Student: The target is lactoylglutathione lyase from an Actinomycetes bacterium.

Target sequence: MKPVGVQHVSIGVHDLAASITFYNLLGMTVDPSRPTFSVDGAWMQAGAQQVHLILTEKATPGLENHFAVIVDDLEACLNELGEQGVDAFRLNHVQGAGRQAFINDPSGNVIELNQPD

Starting nanobody, numbered sequentially: QVQLQESGGGLVQAGGSLRLSCTTSGLISRILVMSWFRQAPGEEREFVGAILWSLGLTDYADSVKGRFTISRDNAKNTFYLQMNSLKTEDTAVYYCAANFTLVGRKASGYTYWGQGTQVTVSS

This is the structural model for those sequences.
């Protein structure tokens, strides 16, 4: 068995419209090809991979359960997000880990922004 | 819903060390970020450092990098600031703060605060 990559990550959200708006701020776009499922959701495109949003009332998992997106310029991204009211936790730079910051989506999911070294 | 209490402040000579403690109680499982701020007379609260509670990852102000260390004792629900190589400009009231969502270095982003503990560094 030889996987060739991650195709998507799936996360629970509490407000689908607000979440789509938030992921649009991250430069992700809705994939309109999502079939009709018994649960409401959206597929957000991030390069060749996707983030799948599933509408749920379940509690958001803890910080250990996060995913990261690659960014070209972390400081520019954080400034842009800050202008939109999104606060971030910046990490001190650790060589080999990239420059990192964490943000919350509207449902409390944690996303890492990672500028590789 | 979260109560924070600092302790361990006092008078210390320049070059010395001091460890501050912040005891946490209440809805501590909800805490994502813990931080230390300080305030000298006539000044605004200044960011000292912060820790992502569950992961132990840290952010420090440049003025304290290499001298101050933040740590956590899970068994005691206690959050520490170890201060080494103290300088007179480190004299301030030190506050611990906490938040349930991710916040950066701005004091206005934090919801829960302790009462503060005085640190005085004499020459």
């Amino acid at each position: 068995m030889k996987p060739v990559g991650v195709q998507h990550v799936s996360i629970g959200v509490h407000d689908l419209a607000a979440s789509i708006t938030f992921y649009n701020l991250l430069g992700m776009t809705v994939d309109p090809s999502r079939p009709t499922f018994s649960v409401d959701g959206a597929w957000m495109q991030a390069g060749a991979q996707q983030v799948h949003l599933i509408l749920t009332e379940k509690a958001t998992p803890g910080l250990e359960n996060h995913f990261a997106v690659i960014v070209d310029d972390l400081e520019a991204c954080l400034n842009e997000l800050g202008e939109q009211g999104v606060d971030a936790f910046r990490l001190n730079h650790v060589q080999g880990a990239g420059r990192q910051a964490f943000i919350n989506d509207p449902s409390g999911n944690v996303i890492e922004l990672n500028q590789p070294d | 819903q979260v109560q924070l209490q600092e302790s361990g402040g006092g008078l210390v000579q320049a070059g010395g060390s001091l460890r501050l403690s912040c005891t946490t109680s209440g809805l501590i499982s909800r805490i994502l970020v813990m931080s230390w701020f300080r305030q000298a007379p006539g000044e605004e609260r200044e960011f000292v450092g912060a820790i992502l509670w569950s992961l132990g990852l840290t952010d420090y102000a440049d003025s304290v990098k290499g001298r101050f260390t933040i740590s956590r004792d899970n068994a005691k629900n206690t959050f520490y600031l170890q201060m080494n190589s103290l300088k007179t400009e480190d004299t301030a009231v030190y506050y611990c703060a906490a938040n349930f969502t991710l916040v950066g270095r701005k004091a206005s982003g934090y919801t829960y605060w302790g009462q503060g503990t005085q640190v005085t560094v004499s020459s």

Tutor: Every structure and binding outcome here is a computed prediction, with nothing measured.

Student: The first trial is Leu102Phe in the binder's CDR3. The leucine rests against target Phe102, Ile103, Asn104 and Val110. Would the replacement be worth keeping?

Tutor: Not especially; predicted binding barely changes. The ring also reaches target Ala88 and Phe89, but binder Leu57 loses target Phe102, so gains and losses may cancel. The parent sequence stays.

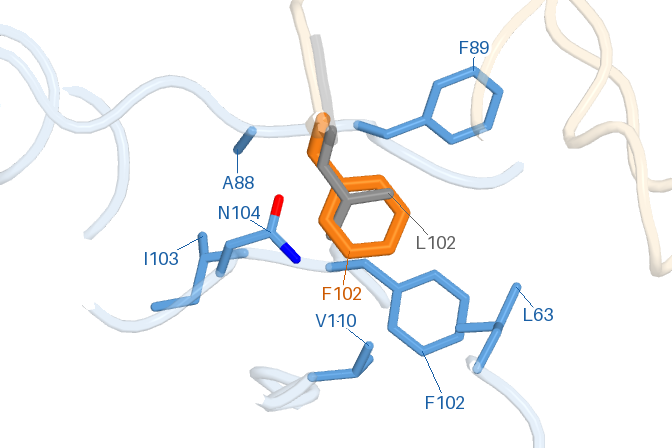
Leu102Phe near target Phe89, Phe102 and Val110, with the old side chain gray, the new one orange and target residues blue. Here and below, any dashes link polar atoms that lie close in one sampled model; a bond that most other predictions lack is treated as absent in the text.

Student: Ser54, in CDR2, grazes target Leu63 and Glu64. Where does Ser54Lys land relative to the parent sequence?

Tutor: On par in the prediction, so it is not adopted. Despite the nearby acid, the lysine finds no lasting partner.

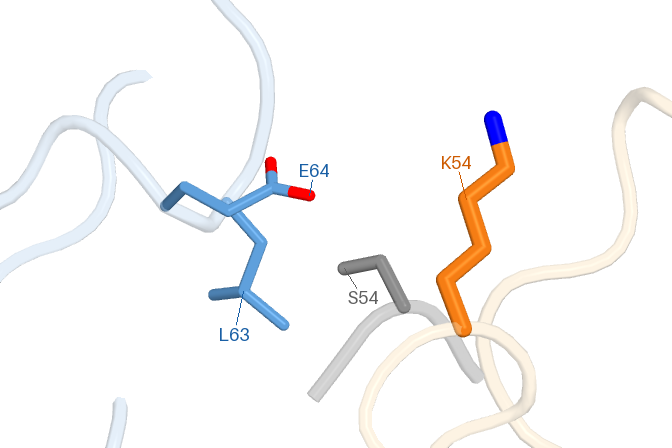
Ser54Lys beside target Leu63 and Glu64.

Student: Val33, in CDR1, sits against target Phe89. Could Val33Trp give a tighter hold?

Tutor: No, a far looser one is expected, and no reliable bound arrangement emerges. Tryptophan is probably too bulky for the space beside Phe89.

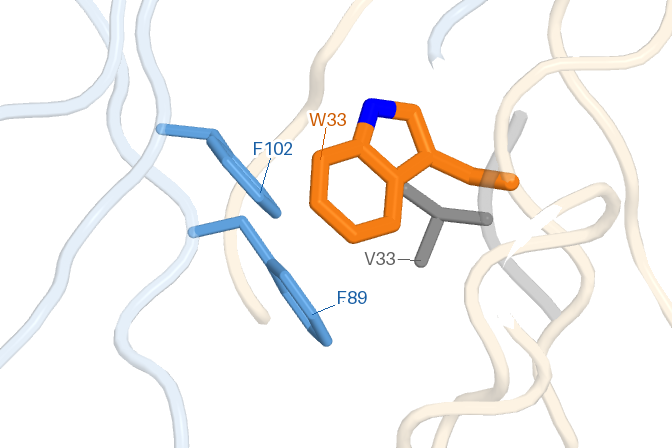
Val33Trp with target Phe89 and Phe102.

Student: Gly104, in CDR3, hydrogen-bonds through its backbone to target Asp87 and the backbone of Ala88. Does binding rise after Gly104Arg?

Tutor: No, predicted binding falls sharply, leaving the binder without a convincing placement. Where backbones meet so closely, a long side chain may not fit.

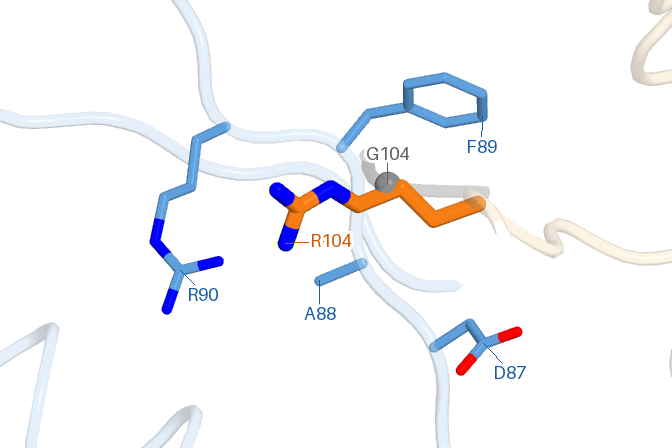
Gly104Arg with target Asp87, Ala88 and Arg90.

Student: In CDR2, Ile51 brushes target Phe89, while Leu52 nestles against Leu63, Phe89 and Phe102. Would binding be better or worse after Ile51Tyr with Leu52Lys?

Tutor: Much worse, the model suggests, with no trustworthy complex. Burying a charge among hydrophobic residues is a plausible cause, but the tyrosine could also be responsible.

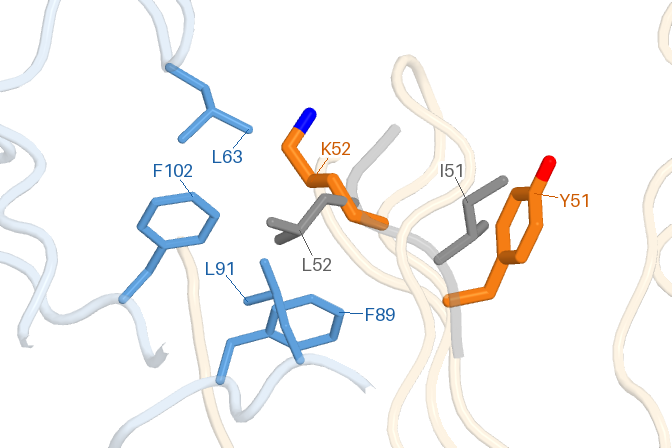
Leu52Lys and Ile51Tyr with target Leu63, Phe89 and Phe102.

Student: Thr58, in CDR2, makes a backbone-to-backbone hydrogen bond with target Asn92. Would Thr58Ser be worth adopting?

Tutor: Yes, predicted binding improves, and this becomes the parent sequence. Serine only skims target Leu91 and Asn92, without that bond. Binder Leu102 gains target Phe89, while Leu52 loses Leu63. These shifts don't clearly explain the gain.

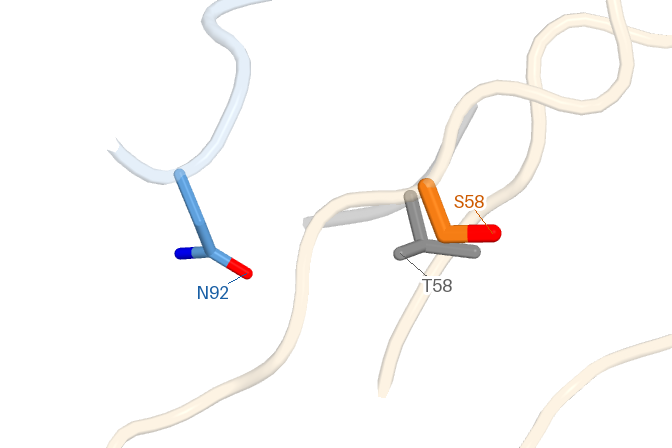
Thr58Ser beside target Asn92.

Student: Arg105, in CDR3, has only glancing contact with target Asn92. Where does Arg105His land?

Tutor: Far below the parent sequence in predicted binding. Histidine has no stable contact, and the backbone of framework Tyr60 loses its hydrogen bond to target Asn92. Perhaps arginine supports the binder's shape, since its own contact explains little.

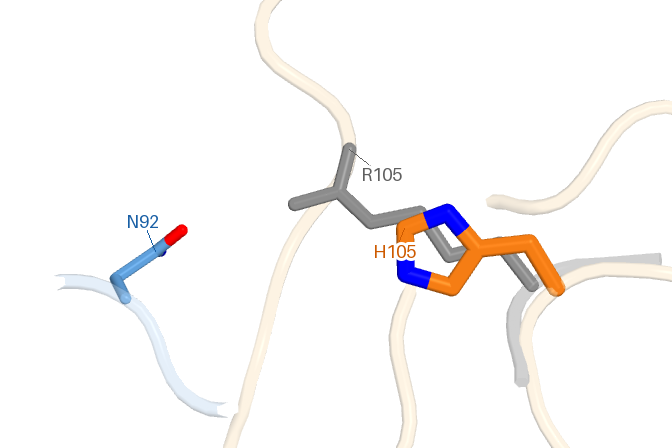
Arg105His near target Asn92.

Student: With Ser58 in place, Ser54 still grazes target Leu63 and Glu64. Could Ser54Lys tighten the hold here?

Tutor: No, the modelled hold is looser. Lysine again finds no partner. Binder Ser58 gains a backbone bond to target Asn92, but Asp59 loses its bond there, Leu32 and Leu102 lose some packing, and Arg105 approaches the like-charged target Arg90. A replacement's effect can depend on its background.

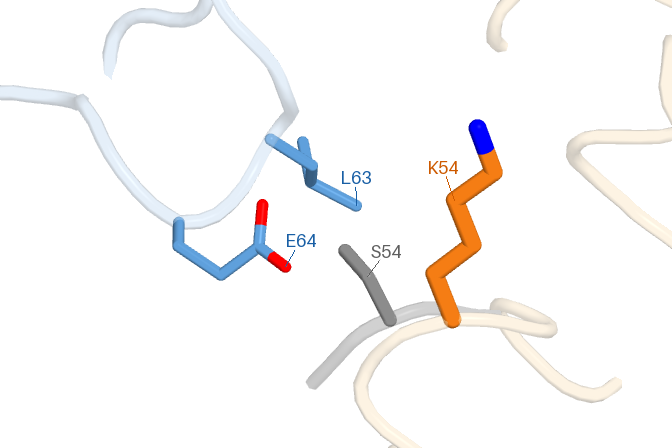
Ser54Lys with target Leu63 and Glu64.

Student: Does binding rise after Gly104His, at the glycine bonded to target Asp87 and Ala88?

Tutor: No, it is predicted to drop steeply. As with arginine, no dependable complex appears, again suggesting too little room.

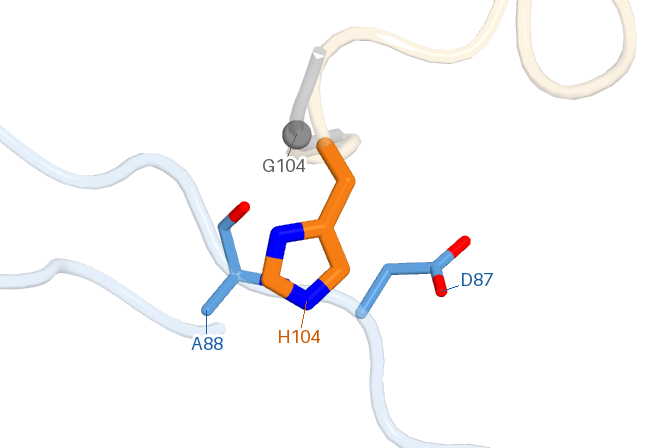
Gly104His with target Asp87 and Ala88.

Student: Leu32, in CDR1, leans on target Leu63. Would binding be better or worse after Leu32Gln?

Tutor: Better, by the prediction, so Gln32 joins the parent sequence. It keeps the Leu63 contact and adds a hydrogen bond to target Asn104. Glutamine seems long enough to pack while offering its amide to a polar neighbour.

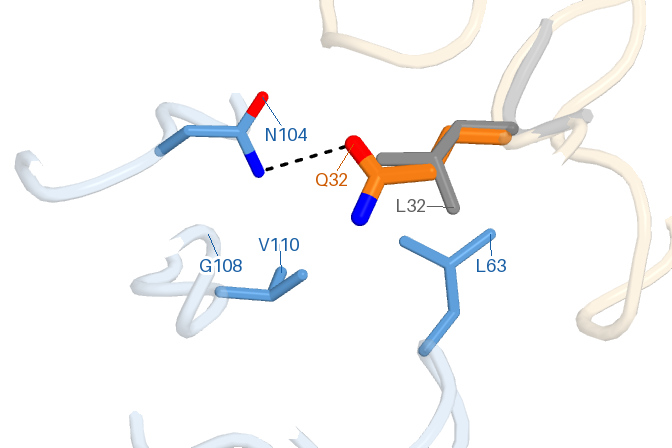
Leu32Gln with target Leu63 and Asn104.

Student: Asp59, in CDR2, lies against target Phe89 and Arg90 and hydrogen-bonds to Asn92. Would Asp59Leu be worth keeping?

Tutor: No, computed binding declines greatly. Leucine retains only Phe89, and binder Gly104 loses its bond to target Asp87. The site probably needs a polar group for Asn92, and a negative charge may suit Arg90.

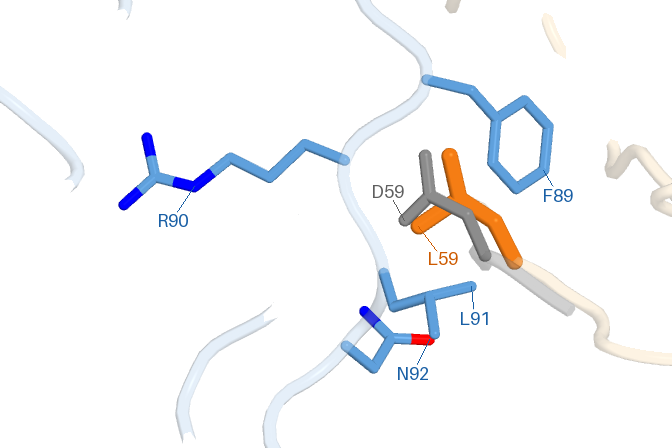
Asp59Leu with target Phe89, Arg90 and Asn92.

Student: Leu55, in CDR2, covers target Leu63, Glu64, His66 and Phe102. Where does Leu55Ile land?

Tutor: About level in the prediction, so leucine stays. Isoleucine keeps Leu63 and Glu64 but gives up the others, suggesting some tolerance of shape here.

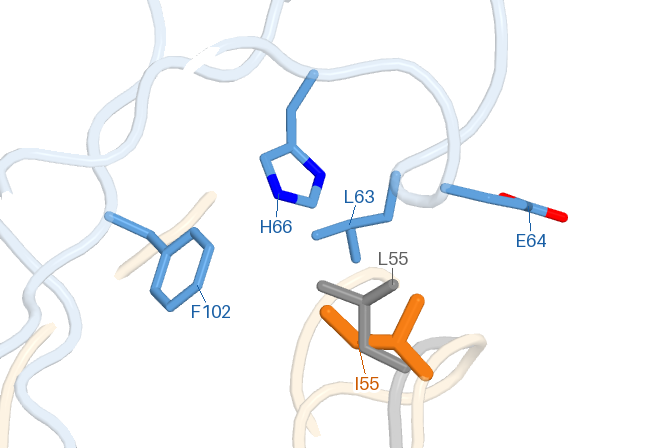
Leu55Ile with target Leu63, Glu64, His66 and Phe102.

Student: In CDR3, Thr101 brushes target Asn104, and Gly104 bonds to target Asp87 and Ala88. Could Thr101Ser with Gly104Ser tighten the hold?

Tutor: No, a looser hold is predicted, although those contacts all persist. Serine may strain a backbone shape that glycine adopts easily, but the two replacements cannot be separated.

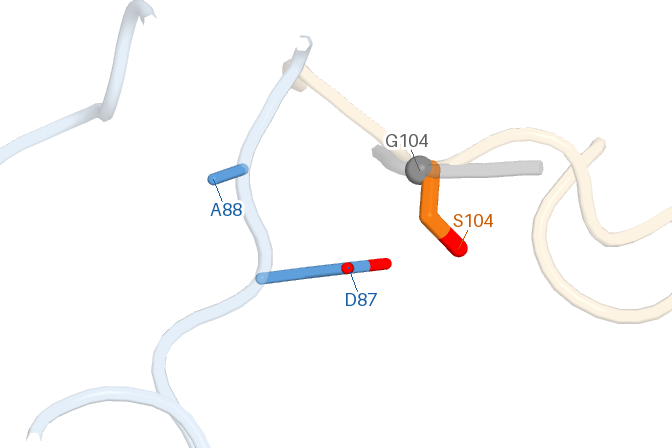
Gly104Ser with target Asp87 and Ala88.

Student: Leu52 now rests on target Phe89 and Phe102. Does binding rise after Leu52Pro?

Tutor: No, it falls a long way in the model. Proline keeps Phe89 but misses Phe102. It likely fills less of this hydrophobic patch and may distort CDR2.

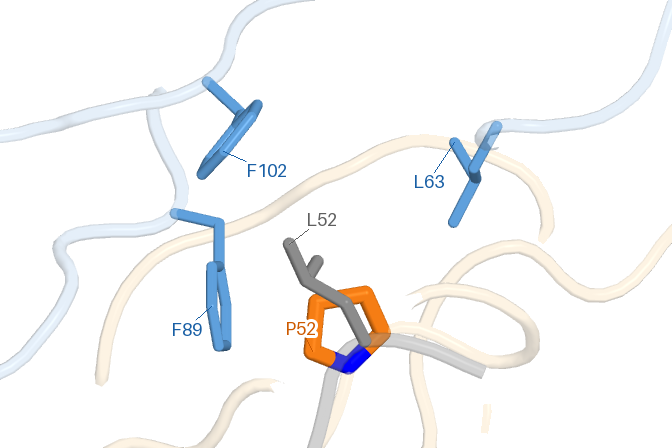
Leu52Pro with target Leu63, Phe89 and Phe102.

Student: Gln32 touches target Leu63 and bonds to Asn104, while Ser54 now hydrogen-bonds to target Glu64. Better or worse after Gln32Glu with Ser54Lys?

Tutor: Much worse, as predicted. Both bonds vanish, as do those from binder Asp59 and Tyr60 to target Asn92. Glutamate lacks glutamine's side-chain hydrogen-bond donor, and lysine hardly reaches Glu64, so either could contribute.

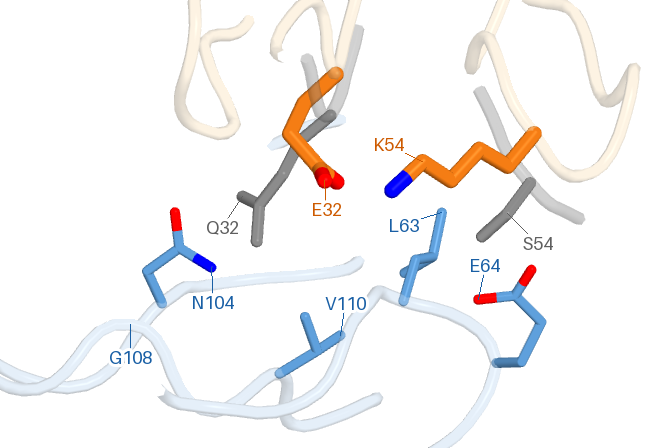
Gln32Glu and Ser54Lys with target Leu63, Glu64 and Asn104.

Student: Would Gly104Asp be worth adopting, given the glycine's backbone bonds to target Asp87 and Ala88?

Tutor: No, predicted binding declines. Both bonds survive, and aspartate even adds a salt bridge with target Arg90. I infer that losing glycine's compactness or flexibility costs more than the bridge returns.

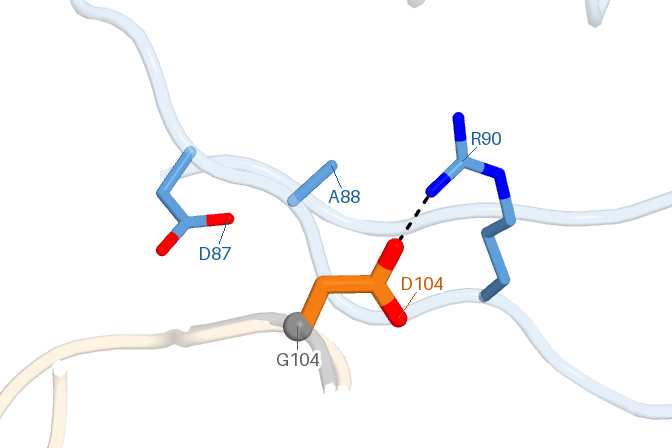
Gly104Asp with target Asp87, Ala88 and Arg90.

Student: Ser58 skims target Leu91 and Asn92, and binder Leu102 contacts target Phe89, Phe102, Ile103, Asn104 and Val110. Where does Ser58Thr with Leu102Ile land?

Tutor: Above the parent sequence in predicted binding, and both are carried forward. Isoleucine keeps those contacts and the backbone bond to target Asn104, and adds Leu63 and Ala88. The restored threonine touches the target only lightly. Isoleucine's branching may fit better, though this trial doesn't isolate it.

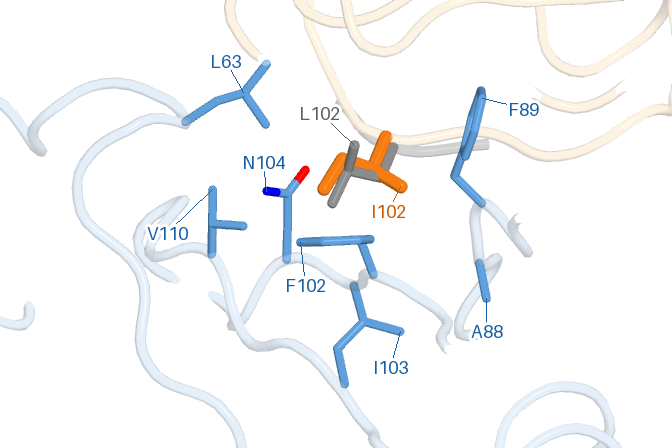
Leu102Ile with target Leu63, Ala88, Phe89, Phe102 and Val110.

Student: Thr58 lightly touches target Phe89, Leu91 and Asn92. Could Thr58Asp give a tighter hold?

Tutor: No, the computed hold is far looser. Aspartate makes the same faint contacts, but neighbouring Asp59 and Tyr60 lose their bonds to target Asn92. A second adjacent acid may unsettle this stretch.

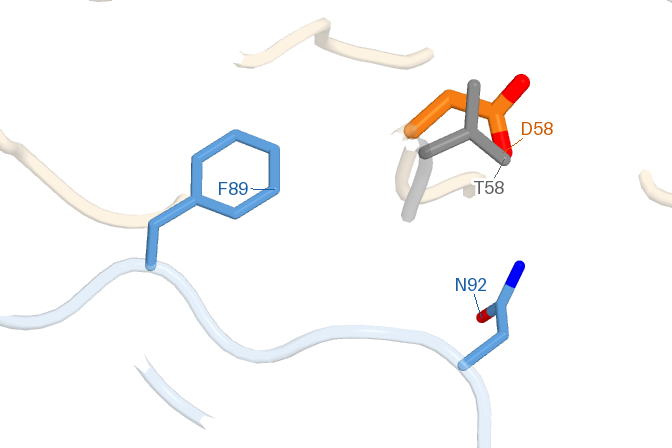
Thr58Asp with target Phe89 and Asn92.

Student: Which design comes out best?

Tutor: The one with Leu32Gln and Leu102Ile, position 58 having returned to threonine. It is predicted to bind far better than the start, with a confidently modelled interface.

Final sequence: QVQLQESGGGLVQAGGSLRLSCTTSGLISRIQVMSWFRQAPGEEREFVGAILWSLGLTDYADSVKGRFTISRDNAKNTFYLQMNSLKTEDTAVYYCAANFTIVGRKASGYTYWGQGTQVTVSS

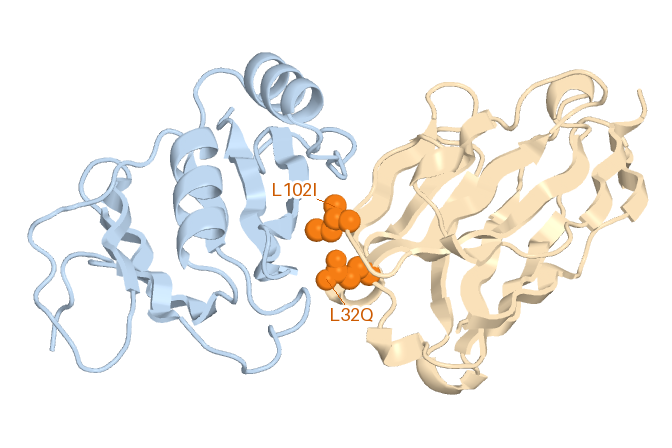
The final complex, with the target pale blue, the binder pale orange and side chains differing from the start as orange spheres.

Student: What does this target want from a binder?

Tutor: The predictions favor medium-sized hydrophobic side chains around target Leu63, Phe89, Leu91 and Phe102, supplied by binder Val33, Leu52, Leu55, Leu57 and Ile102, with Ala50 alongside. Around these they favor hydrogen bonds: binder Gln32 to target Asn104, Ser54 to Glu64, and Asp59 and the Tyr60 backbone to Asn92. Binder position 104 does best as glycine, bonded to target Asp87 and Ala88. Position 58 suits serine or threonine, and Arg105 is worth retaining.

They disfavor tryptophan at binder position 33, proline at 52, aspartate at 58, leucine at 59, histidine at 105 and every side chain tried at 104. Lysine at 54 never helps, and the pairs introducing a charge at 32 or 52 fare poorly.